# Mutating a minibinder against a Chloroflexota oxidoreductase

The starting design was a 72-residue minibinder that found no well-defined resting place on its target, a nitroreductase family deazaflavin-dependent oxidoreductase from Chloroflexota. All structures and binding outcomes here were computed, not measured.

Target sequence: MLIALLDLFGIRARVERVLVRYTGYSLLSRHVTKRIGVGYVPTLLLVSIGQRSGELRESPLFYFEDGDDYFVVGSIGGSPRHPQWYRNLLADPHAWVYVRRRRIPVLASLVEGEDRERLWPIAARAYPRYDEMIEEAYPREIPLVRLSHRTG

Starting binder: EEERFYADVVGVIEEDGKQYAVINLQGDDGDQAPFPMKLKSEEELEELKRLKNINAEQAEELIRRVLESLKQ

Computed backbone of the complex, before any changes:
């Protein structure tokens, strides 16, 4: 109990970011979600270009795959504004992801229309709270972001 | 610009006769892994469920509360 307490937010969160970068694994998330009956929700580390600073920013995100693409959700619940990592991608869609020990250059694009209708249920199956968060966020539409492989 | 967070109570677990709220803290720079907070009462659980959109100072206070709850 005490060791887990010392790790809870600060030290454990930093360790998880390192582990996701190099192994594609989230030890804390797997342990906790298994205990409450929620399945494992895989995590990647997004590296975006800071909108104002131009410096690289790291964001651990739940993700899913469809075909060769990675998908992430720009949810901060019922917040009236988008997360900063998504706003960074709007300013410059060139980014990188660390997933399964690989650093992959990606290009971000917003999933809209019929593609969103087809893909959103996959996100909600992986993290069911997303469906409830849509109701909380209305009228703000929570972005679903496609991360596609790029050569540059 | 002020950092914003969302405190999402994703469940409650029981261990050794004690109840813990499981909290996922979402923010501008990404999602956090869920963490447990030992509950003192059902009233505290309901208060946690109402937090939702919070600022950085409130998020820090939540984490202090979590750590303090687990020292006991």
């Amino acid at each position: 109990m005490l060791i887990a307490l010392l790790d809870l937010f600060g030290i454990r969160a930093r360790v998880e970011r390192v582990l996701v970068r190099y192994t594609g694994y989230s030890l804390l998330s797997r342990h906790v979600t298994k205990r409450i009956g929620v399945g494992y929700v895989p995590t990647l580390l997004l590296v975006s270009i800071g909108q104002r600073s131009g410096e690289l920013r790291e964001s651990p995100l739940f993700y899913f795959e469809d075909g060769d693409d990675y998908f992430v959700v720009g949810s901060i619940g019922g917040s009236p504004r988008h997360p900063q990592w998504y706003r960074n991608l709007l300013a410059d869609p060139h980014a990188w992801v660390y997933v399964r020990r690989r650093r992959i250059p990606v290009l971000a694009s917003l999933v809209e229309g019929e593609d969103r209708e087809r893909l959103w249920p996959i996100a909600a199956r992986a993290y069911p709270r997303y469906d409830e968060m849509i109701e909380e966020a209305y009228p703000r539409e929570i972005p679903l972001v496609r991360l596609s492989h790029r050569t540059g | 610009e002020e950092e914003r967070f969302y405190a999402d109570v994703v469940g409650v677990i029981e261990e050794d006769g004690k109840q813990y709220a499981v909290i996922n803290l979402q923010g501008d720079d990404g999602d956090q892994a869920p963490f447990p907070m030992k509950l003192k009462s059902e009233e505290e659980l309901e208060e946690l469920k109402r937090l939702k959109n919070i600022n950085a100072e409130q998020a820090e206070e939540l984490i202090r509360r979590v750590l303090e709850s687990l020292k006991q």

Each step mutated the incumbent, the best design so far, and was compared with it. Mutations always refer to the binder.

## Step 1: N53I

N53I left predicted affinity about the same. The new isoleucine, on the binder's fourth strand, rested against target S79, but this nonpolar side chain brought no evident benefit. The starting design remained the incumbent.

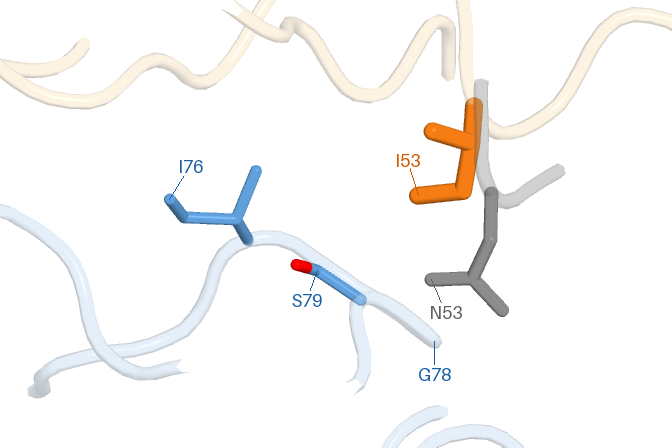
N53I near target I76, G78 and S79, with the old side chain gray, the new one orange and target residues blue. The close-ups each come from a single predicted structure, whose polar contacts are dashed; a bond that most other predictions lack is treated as absent in the text.

## Step 2: V10M

With V10M, predicted affinity increased greatly. Where the valine design had no reliable pose, methionine on the first strand lay against target I36 and Y127. Its longer, flexible side chain probably reached a hydrophobic surface that could anchor the binder. This design became the incumbent.

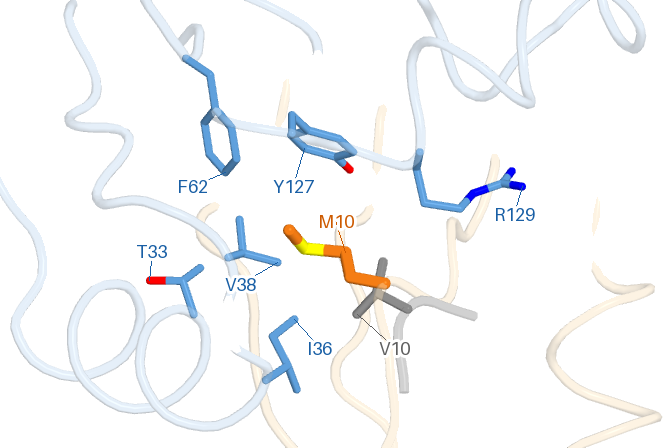
V10M with target I36, Y127 and neighboring residues.

## Step 3: G27N

The predicted effect of G27N was positive, and it was kept. On the second strand, glycine had only grazed target I76 and P83, whereas asparagine met target F9.

The pose shifted, bringing binder F5 onto target L6 and F9, and binder R4 near the like charge of target R81. Binder D8 lost its contacts with target Y127 and M133, and binder E14 its backbone hydrogen bond to target R35. The gain may reflect the new seating as much as the asparagine itself.

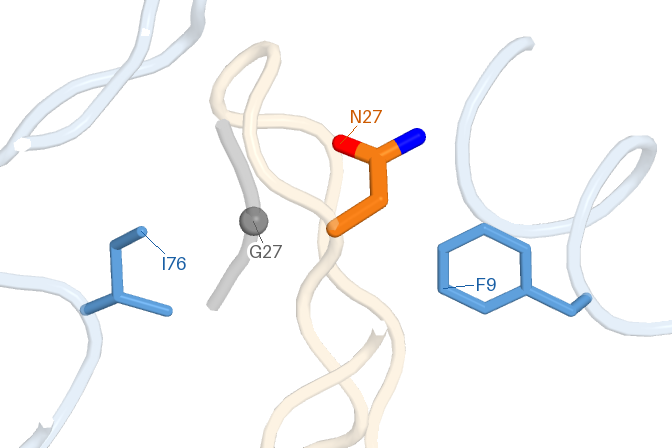
G27N with target F9 and I76.

## Step 4: I13L+F35L

Predicted affinity decreased with I13L+F35L. On the first strand, I13 had touched target R35 and I36; leucine retained only R35. On the third, F35 had covered target L8, F9 and R12, while the smaller leucine made no lasting contact. Binder P34 gained contact with target R12, but both mutations thinned the packing, and either could have been responsible. The pair was dropped.

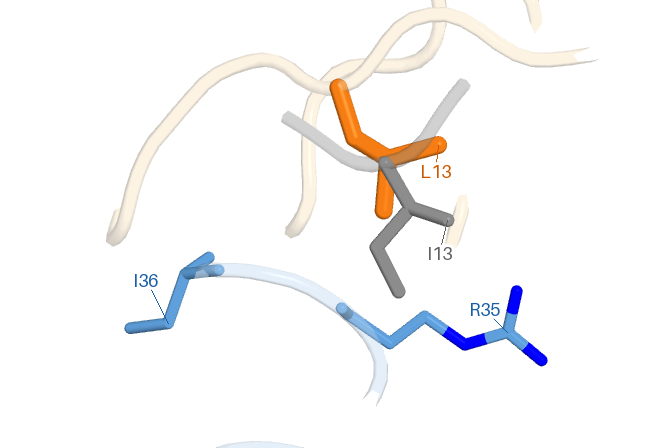
I13L beside target R35 and I36.

## Step 5: M10Q+D29S

M10Q+D29S had a negative predicted effect and was discarded. Glutamine exchanged methionine's packing against target L28, V32 and Y127 for a hydrogen bond to Y127. In a binder loop, D29's backbone hydrogen bond to target S59 gave way to serine's faint contact with S59 and Q84. Binder Y6 gained a hydrogen bond to target E136. A polar amide plausibly suited the hydrophobic patch poorly, though the two mutations were not separated.

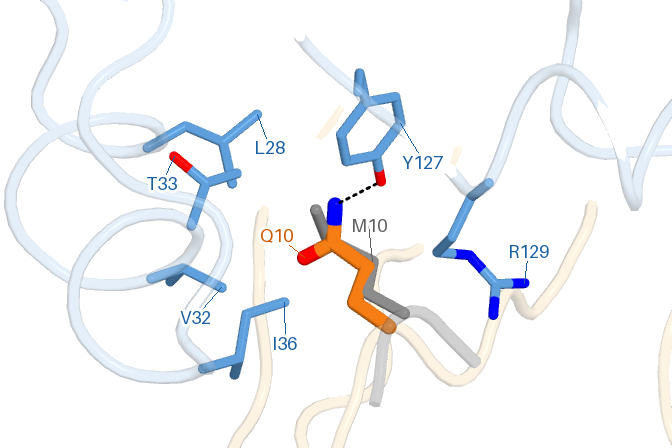
M10Q among target L28, V32, Y127 and their neighbors.

## Step 6: F35Y+I63M

Predicted affinity hardly moved with F35Y+I63M. Tyrosine only brushed target F9 and R12, giving up phenylalanine's fuller contact. Methionine, on the second helix, met target L5 and L6 just as isoleucine had, and binder N24 gained contact with target L28. Gains and losses may have cancelled. The incumbent stayed.

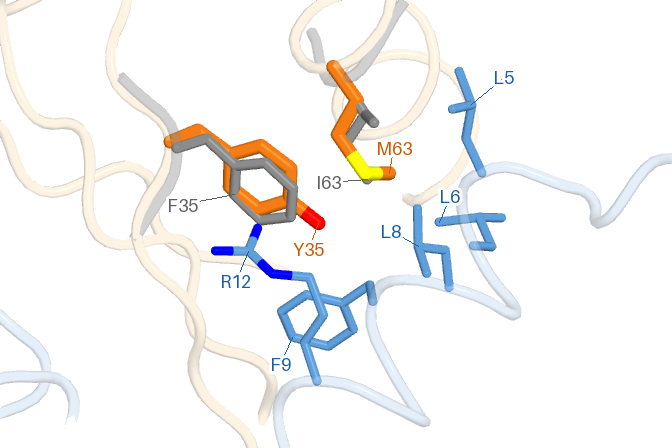
I63M and F35Y with target L5, L6, L8, F9 and R12.

## Step 7: E60A

The predicted effect of E60A was neutral, so it was not adopted. Glutamate on the second helix had leaned on target L5 and L6; alanine touched both, plus L2. Against these leucines, the charge appeared dispensable in this design.

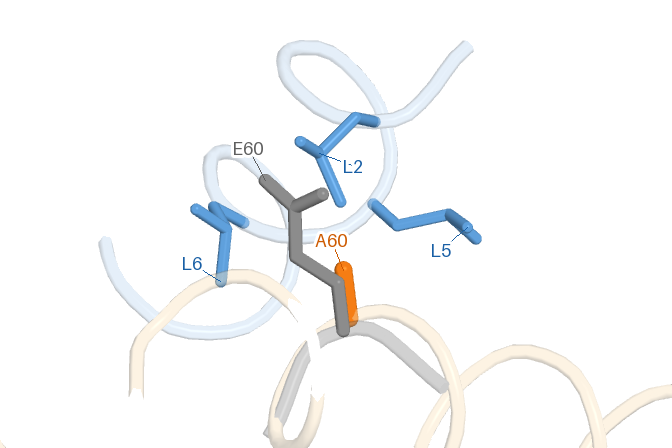
E60A facing target L2, L5 and L6.

## Step 8: E15Q

E15Q made little difference to predicted affinity and was set aside. The first-strand glutamate had formed a salt bridge with target R35, which neutral glutamine scarcely reached. That bridge apparently contributed little, as is common when charges are exposed to water.

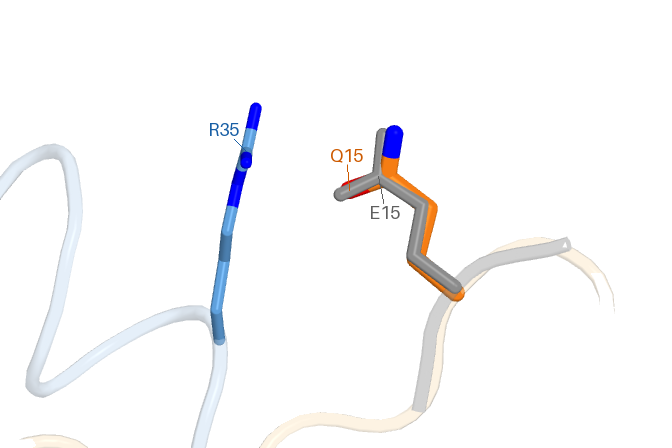
E15Q opposite target R35.

## Step 9: Q32N+N53I

Predicted affinity increased with Q32N+N53I, and both were carried forward. On the third strand, Q32 had contacted target L28 and hydrogen-bonded to the backbone of target P60; the shorter asparagine only skimmed that region. At binder position 53, a hydrogen bond to target R81 was replaced by packing against P80 and R81.

Neighboring binder K52 gained a hydrogen bond to the target G77 backbone and contact with E136, while approaching the positive R129. Binder Y6 left target G77 and G78, and binder Q26 left target I76. Isoleucine may suit the proline ring and arginine's hydrocarbon stem, but N53I alone had been neutral in the starting design, so the credit stayed with the pair.

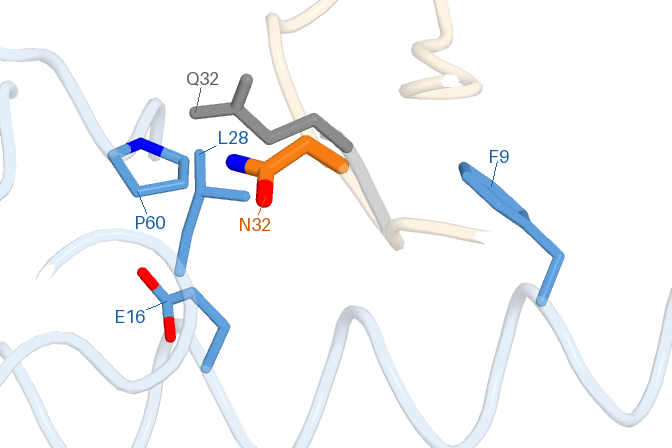
Q32N with target F9, E16, L28 and P60.

## Step 10: E15A

E15A produced no clear change in predicted affinity and was not kept. Alanine lost the salt bridge to target R35 and made no persistent contact in its place. Like E15Q, it suggested that this charge pair was optional.

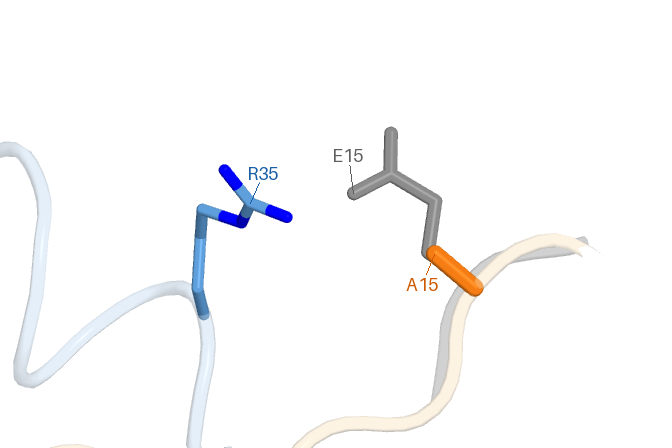
E15A near target R35.

## Step 11: F5W+A33Y

The predicted effect of F5W+A33Y was strongly negative, and the pair was rejected. F5 on the first strand and A33 on the third had both met target F9, with F5 also touching L6. The binder now took a different pose, with tryptophan lacking a stable partner and tyrosine against target L19 and P60. One or both larger side chains probably could not fit around target F9.

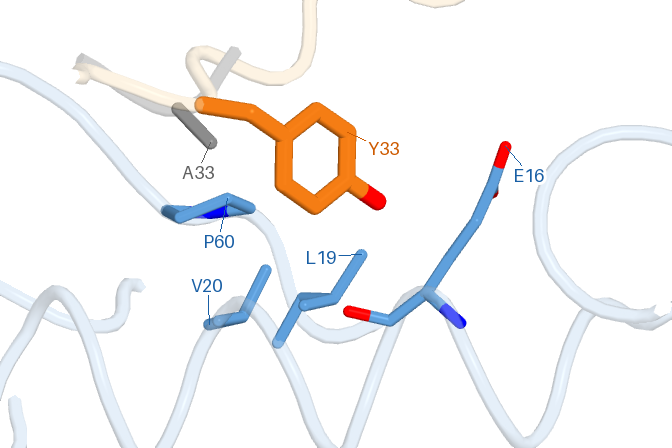
A33Y with target E16, L19, V20 and P60, the old binder laid onto the new pose.

## Step 12: N27T

Predicted affinity decreased sharply with N27T, which was discarded. Threonine lost asparagine's contact with target F9 and merely grazed I76, and binder F35 came away from target L8. Glycine had also missed F9, so asparagine's particular shape seemed to matter more than polarity alone.

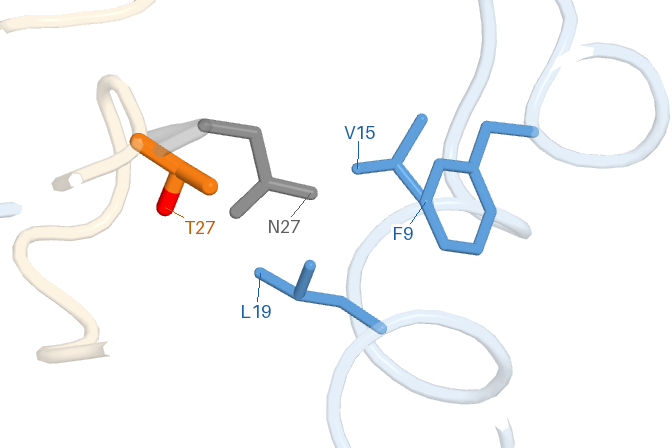
N27T with target F9, V15 and L19.

## Step 13: M10I

M10I decreased predicted affinity, leaving the incumbent in place. Isoleucine touched target I36 instead of methionine's partners L28, V32 and Y127. Binder D31 gained target F9, while binder K52 lost packing with target E136. Hydrophobicity was apparently not enough: like valine, isoleucine branches near the backbone and lacks methionine's reach.

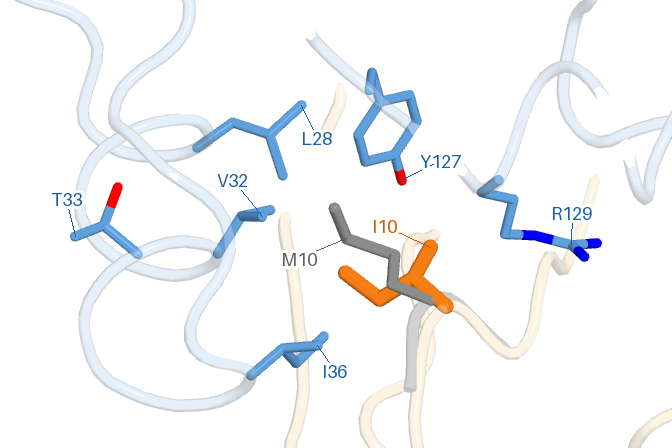
M10I among target L28, V32, I36, Y127 and their neighbors.

## Step 14: N32V

With N32V, predicted affinity held roughly steady. Valine replaced asparagine's glancing contacts with packing against target P60, and binder D31 met target F9. However, the adjacent binder loop lost D28's backbone hydrogen bond with target Q84 and D29's links to target R57 and S59. These changes may have offset each other. Asparagine was retained.

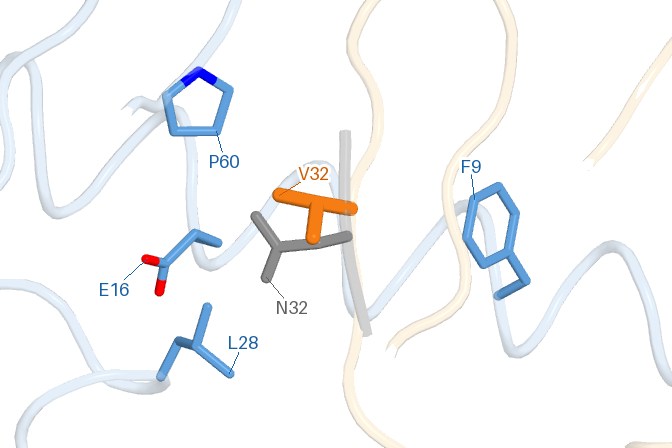
N32V with target F9, E16, L28 and P60.

## Step 15: E60A

Applied to the newer incumbent, E60A had a negative predicted effect and was dropped. Alanine touched target L2 and L6 but lost L5. Binder I63 left target L6, and binder K52 lost its hydrogen bond to target G77 and its packing with E136, although binder Q26 regained target I76. The contacts did not settle why the outcome differed from step 7, but a mutation tolerated in one background need not be tolerated in another.

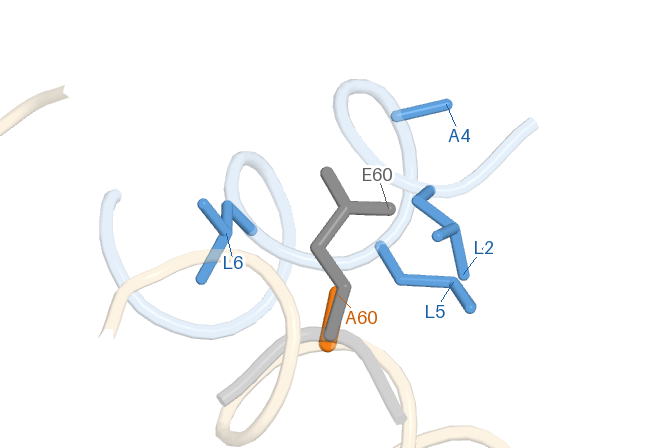
E60A facing target L2, A4, L5 and L6.

## Step 16: I53N+A56K

I53N+A56K decreased predicted affinity, and neither was kept. Asparagine restored the hydrogen bond to target R81 at the expense of packing against P80 and R81. On the second helix, lysine pressed against target L6, which alanine had hardly reached. Binder Y6 returned to target G77 and G78, while binder K52 withdrew from them and its neighborhood, losing G77 and packing with E136. This partial reversal of step 9 was consistent with a benefit from I53, though A56K could also explain the decline.

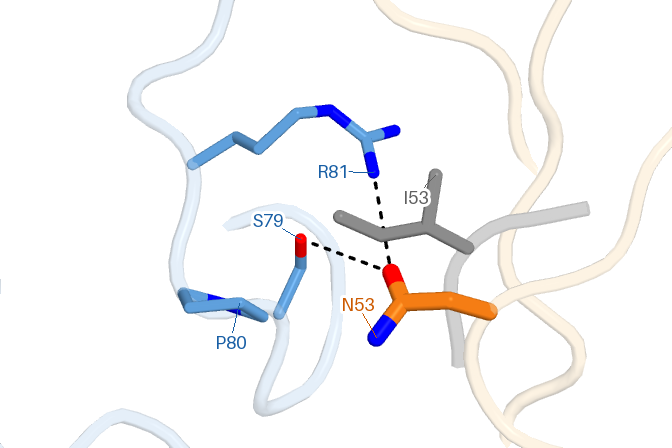
I53N beside target S79, P80 and R81.

## Step 17: L25I

The predicted effect of L25I was negligible, and leucine stayed. Both isomers, on the second strand, contacted target F9, although binder F35 lost its own contact with that ring. The position seemed to accept either hydrophobic shape.

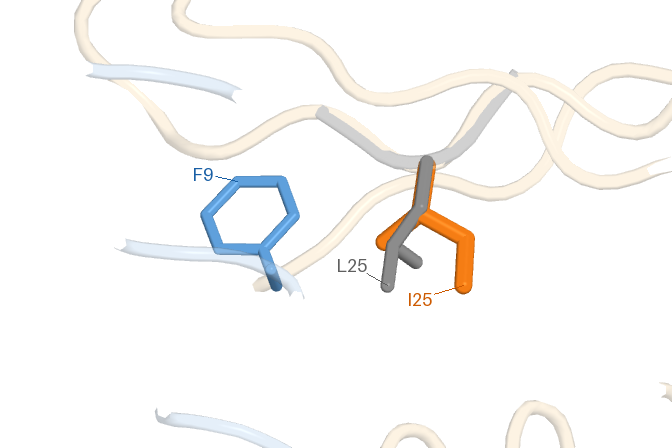
L25I next to target F9.

## Step 18: M10I+N27T

Predicted affinity decreased greatly with M10I+N27T, which was rejected. The pose shifted: isoleucine left target L28 and V32 for F62, Y127 and R129, forming a backbone hydrogen bond with R129. Threonine again missed target F9, as did binder F5, and binder R4 and D8 lost packing with target R81 and G77, respectively. New contacts with target F62 and M133 did not compensate. Each mutation had been unfavorable alone, and neither rescued the other.

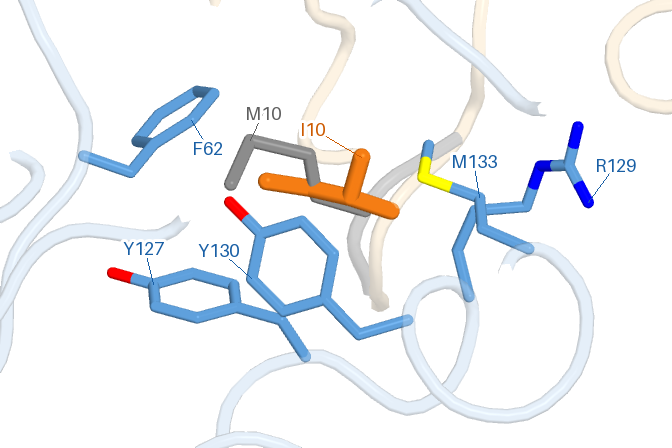
M10I with target F62, Y127, R129, Y130 and M133, the old binder laid onto the new pose.

## The final design

The best design came from step 9 and carried V10M+G27N+Q32N+N53I. Its predicted affinity was far above that of the start, and its modelled interface was well defined.

Final binder: EEERFYADVMGVIEEDGKQYAVINLQNDDGDNAPFPMKLKSEEELEELKRLKIINAEQAEELIRRVLESLKQ

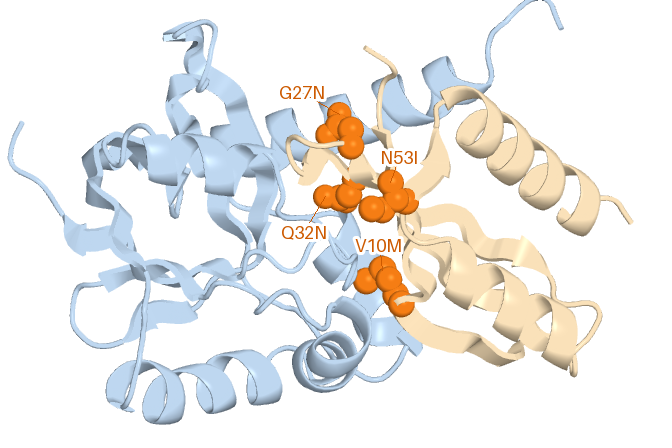
The final complex, with the target pale blue, the binder pale orange and side chains that differ from the start as orange spheres.

## What this target wants

The predictions favored a long, unbranched, nonpolar side chain at binder position 10, with methionine reaching target L28, V32 and Y127. They also favored N27 against target F9, a ring further surrounded by binder F5, L25, A33 and F35. Binder E60 and I63 covered target L5 and L6. Nonpolar I53, against target P80 and R81, was favored together with N32, although valine served about as well at position 32.

Salt bridges joined binder D8, D29, D31 and K52 to target R129, R57, R17 and E136, respectively, but their individual worth was not isolated. The bridge from binder E15 to target R35 appeared expendable.

On the binder, the predictions argued against valine or isoleucine at position 10, glycine or threonine at 27, and alanine at 60 in the final background. They also disfavored enlarging positions 5 and 33 together, and the paired changes I13L+F35L, M10Q+D29S and I53N+A56K. Above all, they favored a close fit around target F9 and methionine's reach into the patch beside target Y127.